User: The target is a metal-binding protein from Halobacteriales, and the sequence may be only one domain of it. The binder is an antibody Fv with a heavy chain (HC) and a light chain (LC), each numbered straight along the chain as shown.

Target: MQKTELLHLHSLFAELKRHLEREDAIDGPLEPYESMAVRPAHAHRSKDRHREATIELASTIADELAKNSKYADDGQVSTAAADG

Starting design: VH: QVQLVQSGAEVKKPGASVKVSCKASGYTFTDYTIHWVRQAPGQGLEWMGWIKTKRGGTNYAQKFQGRVTMTRDTSISTAYMELSRLRSDDTAVYYCARNEYSYEDGTYVARQYWGQGTLVTVSS VL: DIQMTQSPSSLSASVGDRVTITCRASQSVFYFLNWYQQKPGKAPKLLIYAADLLASGVPSRFSGSGSGTDFTLTISSLQPEDFATYYCQQHRRTPRTFGQGTKVEIK

Folding the sequences together gives this model.
């Protein structure tokens, strides 16, 4: 993947993150991503740093959506209730 | 000004439980994750887990899974860490901490805030 | 768990010395690496995050470098207030793990 294409993906996921935060669809802050100190506007940072930040951002968003999603079966309390 | 103030020192017997509190002030409590870290006397630091304060989701180090419970009360901006079935090697100073990552005016800023620590002594 | 090994375990140095502390991870942590300073009886203080960025309020004599498995903290000119124990920490994988610490003492 070319660096310019990767920067566009990073920007897309960063905007998706902001959108989901405004909708209260994910529980922030996303510290794994935040701690990487790489944002789409930092074009001087290496391709590898942008790639890893993009992967982390996408992975963390997916994890958060799974926790809050009605698509994860709203009646599913098995892990917490079974252990409780 | 951001502060994390922890409950006082505790002395416990093996097999008991301890619950350490961490009261936050100077910021919106539900916007930041609280981490718990401990340090045995003369030893290094050991991460125990975190709690997301808004919805209460947690992530524990495997070593403590089944013995640690992290909770919070958003009405009083307080996080709690409870450790059960205490052993003498649980003697440590227990810290709460939060991260702050921001990006403004082209500058990335990171800081951490730590509680003062709570000594828990486990002895027979 | 990812093991973090610091070297040296302790050192003695004089004010004005250049001090270098290394940290090695048992597997790649990319740049998910923090450095902390801790003085006796105090909570740790964040010095470096993302391997090479200074935390807020940290003097520029501190610097970090490295990625992957090998990392370095450098103090370019040691000051009296820098005598402390230093820890590296990875946060790429749970559990987040610390190195065993490096004690920097006055000669």
């Amino acid at each position: 993947m070319q660096k310019t294409e990767l920067l566009h993906l990073h920007s897309l996921f960063a905007e998706l993150k902001r959108h989901l935060e405004r909708e209260d669809a994910i529980d922030g802050p996303l510290e794994p991503y935040e701690s990487m100190a790489v944002r789409p506007a930092h074009a001087h940072r290496s391709k590898d740093r942008h790639r890893e930040a993009t992967i982390e951002l996408a992975s963390t968003i997916a994890d958060e959506l799974a926790k809050n999603s009605k698509y994860a079966d709203d009646g599913q309390v098995s892990t917490a209730a079974a252990d409780g | 000004q951001v502060q994390l103030v922890q409950s006082g020192a505790e002395v416990k017997k093996p097999g008991a439980s301890v619950k350490v509190s961490c009261k936050a002030s100077g910021y919106t409590f539900t916007d930041y994750t609280i981490h718990w870290v401990r340090q045995a006397p003369g030893q290094g630091l050991e991460w125990m887990g975190w709690i997301k304060t808004k919805r209460g989701g947690t992530n524990y180090a495997q070593k403590f899974q089944g013995r640690v419970t992290m909770t919070r009360d958003t009405s009083i901006s307080t996080a709690y860490m409870e450790l059960s079935r205490l052993r003498s090697d649980d003697t440590a100073v227990y810290y709460c901490a939060r991260n702050e990552y921001s990006y403004e005016d082209g500058t990335y800023v990171a800081r951490q805030y730590w509680g003062q620590g709570t000594l828990v002594t486990v002895s027979s | 768990d990812i093991q973090m090994t610091q070297s040296p375990s302790s050192l003695s140095a004089s004010v004005g010395d250049r001090v270098t502390i290394t940290c090695r991870a048992s597997q790649s942590v990319f740049y998910f690496l923090n450095w902390y300073q801790q003085k006796p009886g105090k909570a740790p203080k964040l010095l470096i995050y993302a391997a090479d960025l200074l935390a807020s309020g940290v003097p520029s004599r501190f610097s970090g470098s490295g990625s992957g498995t090998d990392f370095t903290l450098t103090i370019s000119s040691l000051q009296p207030e820098d005598f402390a124990t230093y820890y590296c920490q990875q946060h790429r994988r749970t559990p987040r793990t610390f190195g065993q610490g490096t004690k920097v003492e006055i000669k």

How does this design sit on the target?

Advisor: In the model, HC covers an acidic stretch. HC Lys52 pairs with target Glu64, while HC Lys54 and Arg55 pair with target Asp24. In CDR-H3, HC Asn99 contacts target Glu31, Tyr101 lies on Glu34 and Ser35, and Tyr103 and Tyr108 cover His42, Ala37 and Arg39. LC adds Phe30 on target Glu52, Phe32 on Met36, and Tyr31 and Asp52 at Arg49. Everything here is computed, not measured: a structure prediction model builds each complex, and its own score for the interface decides whether a variant counts as a stronger or weaker binder.

User: The starting design is the first reference. The first trial puts leucine in place of LC Phe30 and proline in place of LC Arg92. Phe30, in CDR-L1, lies on target Glu52; Arg92, in CDR-L3, has no steady contact. What happens?

Advisor: The pair is strongly disfavored by the calculation, so the reference stands. The model finds no reliable placement for the variant, so there are no new contacts to read. Leucine lacks phenylalanine's aromatic ring, which may matter, but the trial cannot separate the two mutations.

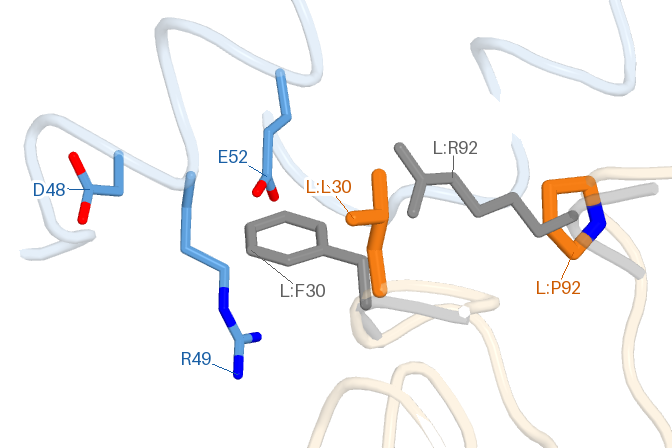
LC Phe30 to leucine and LC Arg92 to proline, near target Asp48, Arg49 and Glu52; old side chains are gray, new ones orange and target residues blue. Here and below, any dashes link polar atoms that lie close in one sampled model; a bond that most other predictions lack is treated as absent in the text.

User: Now methionine in place of LC Phe32, with lysine in place of LC Arg92. Phe32, in CDR-L1, rests on target Met36. Does the pair help?

Advisor: It is expected to be a stronger binder, and both mutations enter the reference. Met32 still rests on target Met36, and Lys92 just reaches Glu52. LC His91 now hydrogen-bonds to target Ser35, and the backbone of HC Arg55 to Asp27. A flexible, nonpolar methionine plausibly suits Met36, though neither mutation is tested alone.

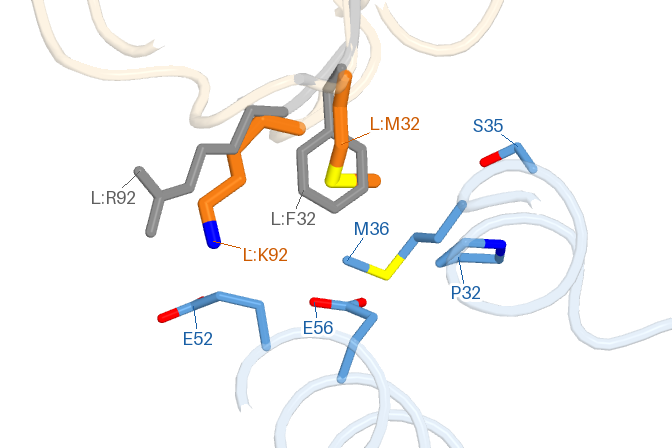
LC Phe32 to methionine and LC Arg92 to lysine, with target Pro32, Ser35, Met36, Glu52 and Glu56.

User: Next, histidine in place of HC Gly57, in CDR-H2. The glycine makes no steady contact with the target. What does a side chain do there?

Advisor: The calculation favors it, and His57 joins the reference. It covers target Lys67 and Tyr71, while HC Arg55 trades its backbone hydrogen bond to Asp27 for a salt bridge with the same residue. The likely gain is contact surface that glycine, with no side chain, cannot offer.

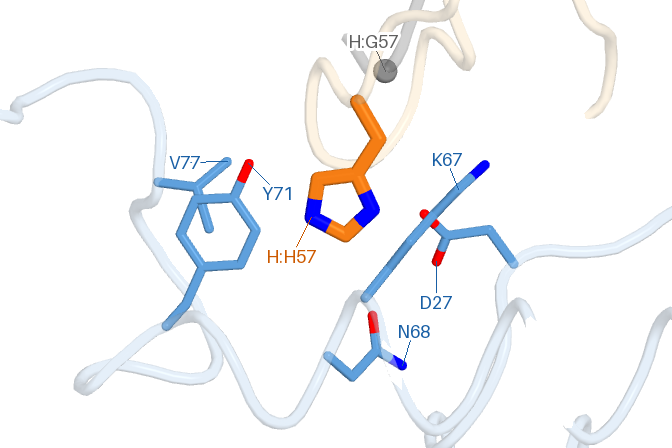
HC Gly57 to histidine, with target Asp27, Lys67, Asn68, Tyr71 and Val77.

User: Staying in CDR-H2, leucine in place of HC Lys54. The lysine forms a salt bridge with target Asp24. Can a nonpolar residue replace it?

Advisor: The variant is expected to be a weaker binder, so Lys54 stays. Leu54 lies against target Asp27 but has no charge to pair with Asp24, which probably explains the loss.

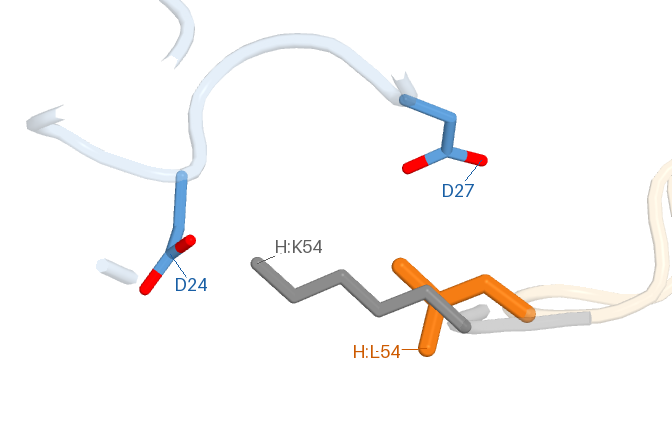
HC Lys54 to leucine, with target Asp24 and Asp27.

User: In CDR-H3, glutamate in place of HC Tyr108. The tyrosine covers target Ala37, Arg39 and His42. What does an acid do?

Advisor: Almost nothing: the two are predicted to bind about equally well, and the reference keeps Tyr108. Glu108 still touches target Ala37 and His42 and gains a salt bridge with Arg39. That charge pairing may make up for the lost aromatic ring.

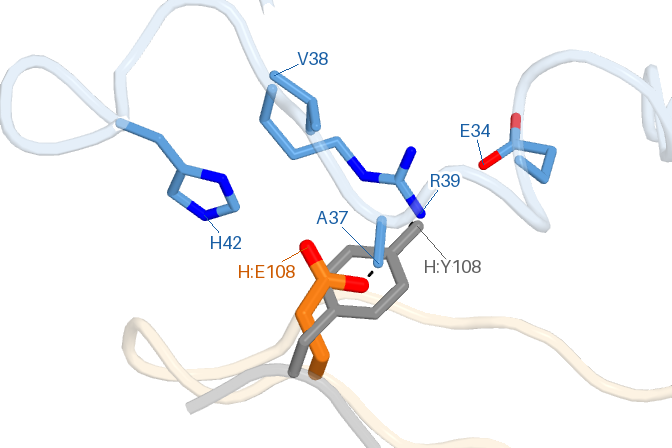
HC Tyr108 to glutamate, with target Glu34, Ala37, Val38, Arg39 and His42.

User: Two glycines in CDR-H3: one in place of HC Ser102, one in place of HC Gln112. Neither old residue steadily touches the target. Is there any effect?

Advisor: Yes, the pair is favored by the calculation, and both glycines are carried forward. Neither touches the target. Elsewhere, HC Tyr101 gains contact with target Glu31 and LC Tyr31 with Glu52, while HC Asn99 loses its contacts with Glu31. Glycine's flexibility may let the loop settle differently, but the contacts do not settle the matter, nor which glycine counts.

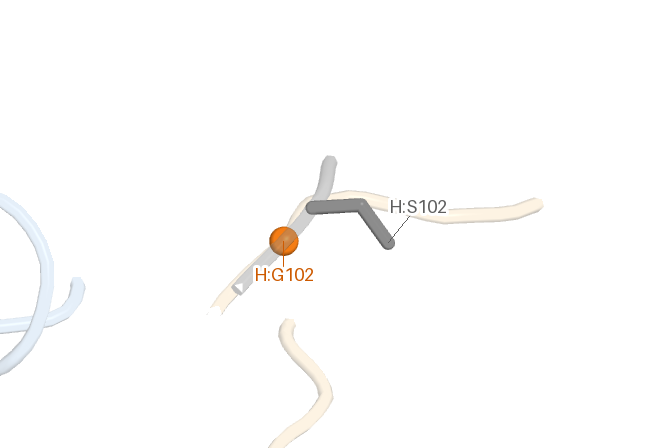
HC Ser102 to glycine, with no target residue close enough to be drawn.

User: This trial puts glycine back in place of HC His57 and isoleucine in place of LC Phe30. In the reference, His57 lies on target Lys67, and Phe30 on Glu52, Ile55 and Glu56. How does it fare?

Advisor: It is expected to be a much weaker binder, and the reference is unchanged. Gly57 only grazes target Asp27, and Ile30 keeps Glu52 alone. HC His35 also loses its hydrogen bond to Glu31, despite a few new contacts elsewhere. Lost side-chain surface at both sites is a plausible cause, with the shares unknown.

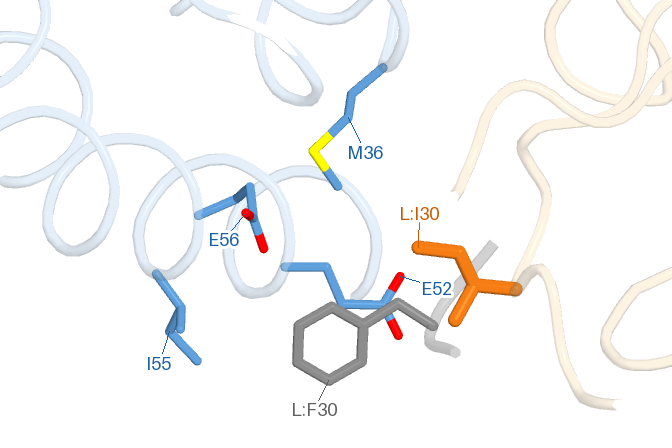
LC Phe30 to isoleucine, with target Met36, Glu52, Ile55 and Glu56.

User: Now alanine in place of HC Arg55 and arginine in place of HC Tyr108. Arg55 holds target Asp24 and Asp27 by salt bridges and also reaches Asn68; Tyr108 contacts target Ala37, Val38, Arg39 and His42. What is the result?

Advisor: The calculation disfavors this pair by a wide margin, and both old residues stay. No trustworthy pose emerges, so new contacts cannot be described. Alanine cannot pair with the two aspartates, and Arg108 would bring positive charge near target Arg39; either could contribute.

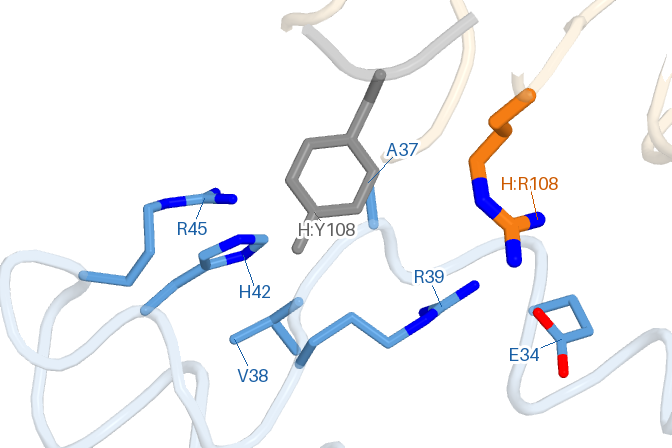
HC Tyr108 to arginine, laid onto the earlier design's pose, with target Glu34, Ala37, Val38, Arg39, His42 and Arg45.

User: What about asparagine in place of HC Lys52 with glutamine in place of HC Arg55? Lys52 has a salt bridge with target Glu64, and Arg55 has those with Asp24 and Asp27. Are polar but neutral side chains enough?

Advisor: Apparently not: this is predicted to be a far weaker binder, and the reference holds. Again the model does not settle on a binding position. Both replacements lack the positive charge that pairs with the target's acids, the likeliest reason, though the two losses are not separated.

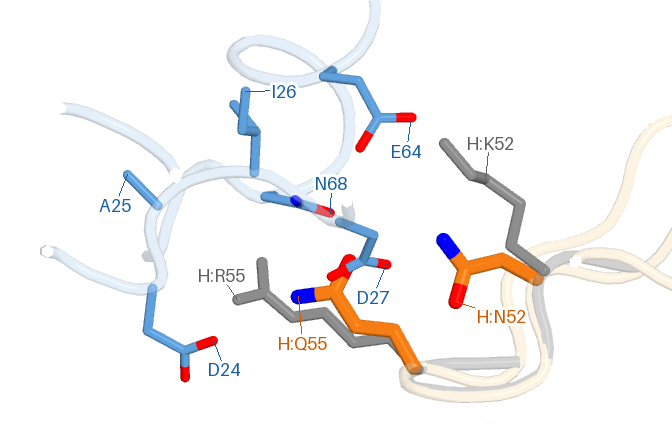
HC Lys52 to asparagine and HC Arg55 to glutamine, laid onto the earlier design's pose, with target Asp24, Ala25, Ile26, Asp27, Glu64 and Asn68.

User: Aspartate in place of HC Tyr108, together with a return to phenylalanine in place of LC Met32. Tyr108 covers target Ala37 through Arg39 and His42; Met32 touches Pro32, Met36 and Glu56. Does this acid behave like glutamate?

Advisor: The combination is expected to bind far more weakly, and it is dropped. The whole pose shifts. Asp108 hydrogen-bonds to target His42 and pairs with Arg45, but no longer covers Ala37 to Arg39; Phe32 keeps Pro32 and Met36 but not Glu56. Aspartate is smaller than tyrosine or glutamate, which may limit its reach, yet Phe32 could share the blame.

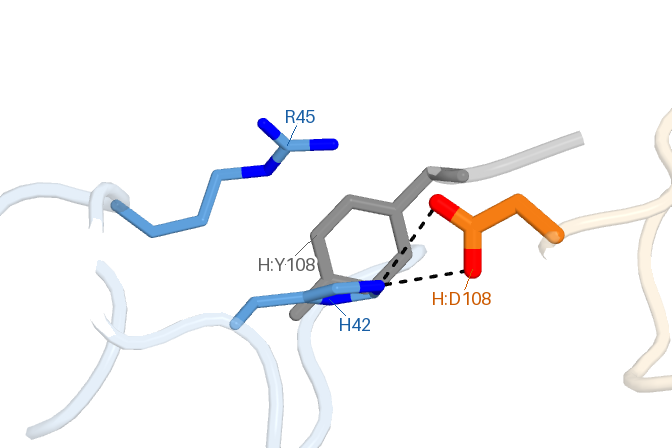
HC Tyr108 to aspartate, with the old binder laid onto the new pose and target His42 and Arg45.

User: A single mutation in CDR-L2: methionine in place of LC Leu53, which only just reaches target Ala37. Is that a small matter?

Advisor: Not by the calculation, which strongly disfavors it; Leu53 stays. Met53 itself only grazes target Arg45. Farther away, HC Lys52 loses packing on Glu64, Lys54 loses it on Asp27, and Arg55 loses its hydrogen bond to Asn68. The local contacts do not explain so large a drop.

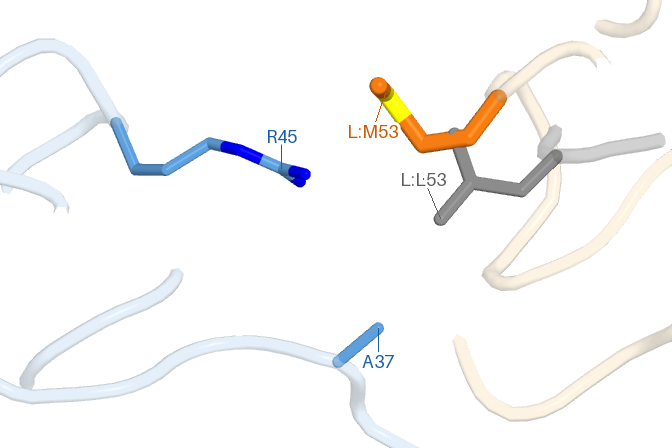
LC Leu53 to methionine, with target Ala37 and Arg45.

User: Leucine in place of HC Asp31, in CDR-H1, and tyrosine in place of LC Asp52, in CDR-L2. Asp31 brushes target Gly28 and Pro29, while Asp52 has a salt bridge with Arg49. What then?

Advisor: A much weaker binder is expected, and both aspartates remain. The model gives no dependable pose. Tyr52 has no negative charge to pair with target Arg49, a reasonable suspect, but the effect of Leu31 cannot be told apart.

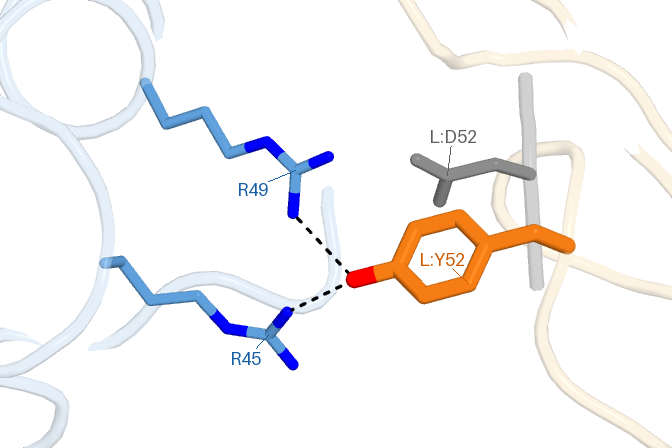
LC Asp52 to tyrosine, with target Arg45 and Arg49.

User: Serine in place of LC Arg96, in CDR-L3. The arginine forms a salt bridge with target Glu31. What follows from giving that up?

Advisor: The variant is favored by the calculation, and Ser96 enters the reference. It only brushes target Ala82. Meanwhile HC Trp50 hydrogen-bonds to the backbone of Ala81 and Ala82, and HC His35 lies against Asp83. The smaller serine may leave room for that target loop, whose contacts could outweigh the lost salt bridge.

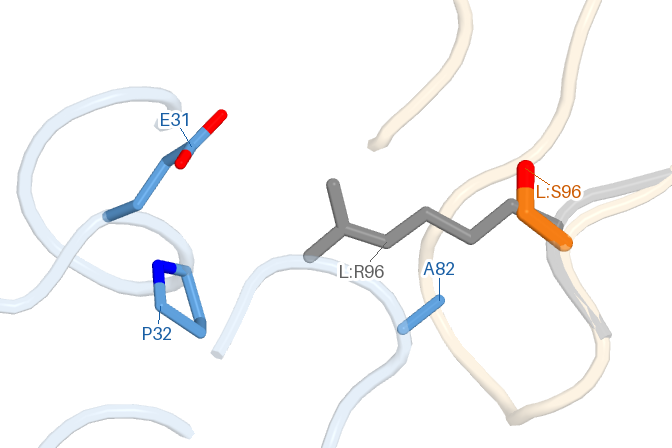
LC Arg96 to serine, with target Glu31, Pro32 and Ala82.

User: Beside it, asparagine in place of LC His91. The histidine packs on target Asp83 and hydrogen-bonds to it. Can another polar residue stand in?

Advisor: It is expected to be a weaker binder, so His91 is kept. Asn91 hydrogen-bonds to target Ser35 instead, and the contacts of HC Trp50 with Ala81 and Ala82 and of HC His35 with Asp83 disappear. Asparagine lacks the aromatic ring that lies on Asp83, which may be why the loop is lost.

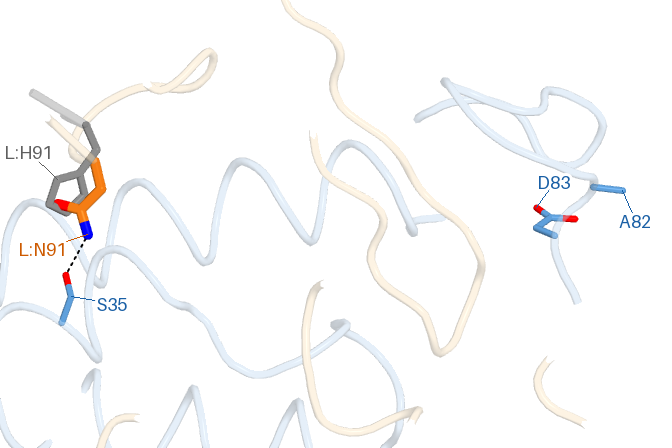
LC His91 to asparagine, with target Ser35, Ala82 and Asp83.

User: Threonine in place of HC Arg55, with glycine in place of LC Ala50. Arg55 still holds target Asp24 and Asp27; Ala50 lightly touches Ser35, Met36 and Arg49. Is a small polar residue enough at 55?

Advisor: This pair is heavily disfavored by the calculation, and the reference remains. Thr55 hydrogen-bonds to target Asp27 and packs on it, but has no contact with Asp24 or Asn68. Gly50 still brushes Ser35 and Arg49. The missing positive charge at 55 is the likelier cause, though Gly50 is not ruled out.

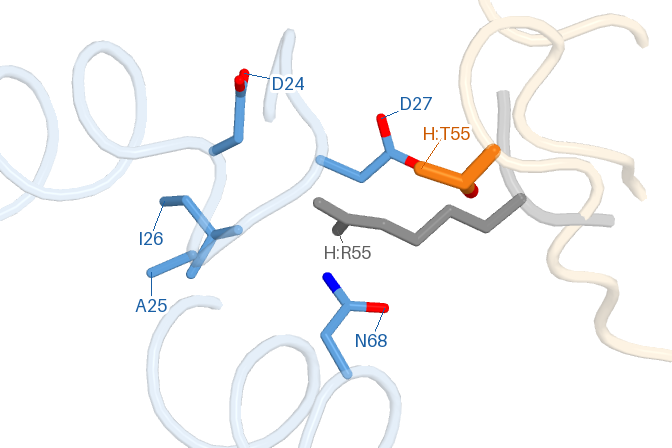
HC Arg55 to threonine, with target Asp24, Ala25, Ile26, Asp27 and Asn68.

User: Which design is best overall, and how does it compare with the start?

Advisor: The best is the reference after serine replaces LC Arg96. It carries HC His57, Gly102 and Gly112 and LC Met32, Lys92 and Ser96, and is predicted to be a far stronger binder than the starting design.

Final design: VH: QVQLVQSGAEVKKPGASVKVSCKASGYTFTDYTIHWVRQAPGQGLEWMGWIKTKRGHTNYAQKFQGRVTMTRDTSISTAYMELSRLRSDDTAVYYCARNEYGYEDGTYVARGYWGQGTLVTVSS VL: DIQMTQSPSSLSASVGDRVTITCRASQSVFYMLNWYQQKPGKAPKLLIYAADLLASGVPSRFSGSGSGTDFTLTISSLQPEDFATYYCQQHKRTPSTFGQGTKVEIK

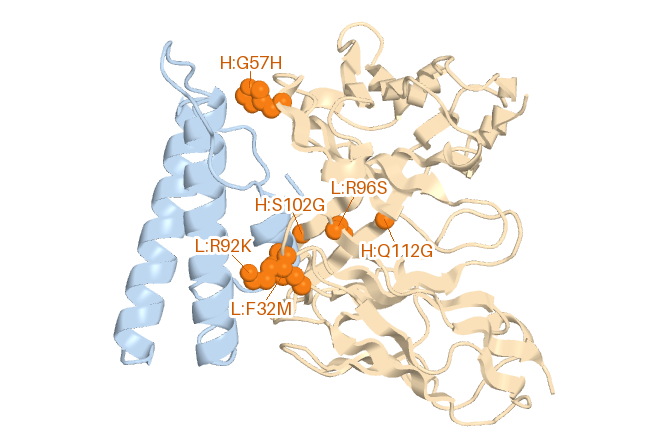
The whole final complex, with the target pale blue, the binder pale orange and the side chains that differ from the start shown as orange spheres.

User: What does this target want from a binder?

Advisor: The predictions favor positive charge in CDR-H2 facing the target's acids. Lys54 has the clearest support, since leucine alone weakens predicted binding. Arg55 fails as alanine, glutamine or threonine, always with a second mutation; Lys52 is tested only alongside Arg55. At HC 57, histidine is favored over glycine for its contact with Lys67.

HC 108 suits a broad tyrosine on Ala37 to His42. Glutamate looked equal in an earlier reference, while arginine and aspartate appear only in losing pairs. On LC, the predictions favor keeping an aromatic ring at 30 and methionine at 32, both with the doubt of paired trials, and an acid at 52 for Arg49. Leu53 is best left alone, for reasons the contacts do not show.

Around the loop from Ala81 to Gly84, they favor a small residue at LC 96, histidine at LC 91, and HC Trp50 and His35 close by. The main things to avoid are neutral replacements for the CDR-H2 charges and the assumption that every salt bridge is worth keeping: losing the one at LC 96 is predicted to help.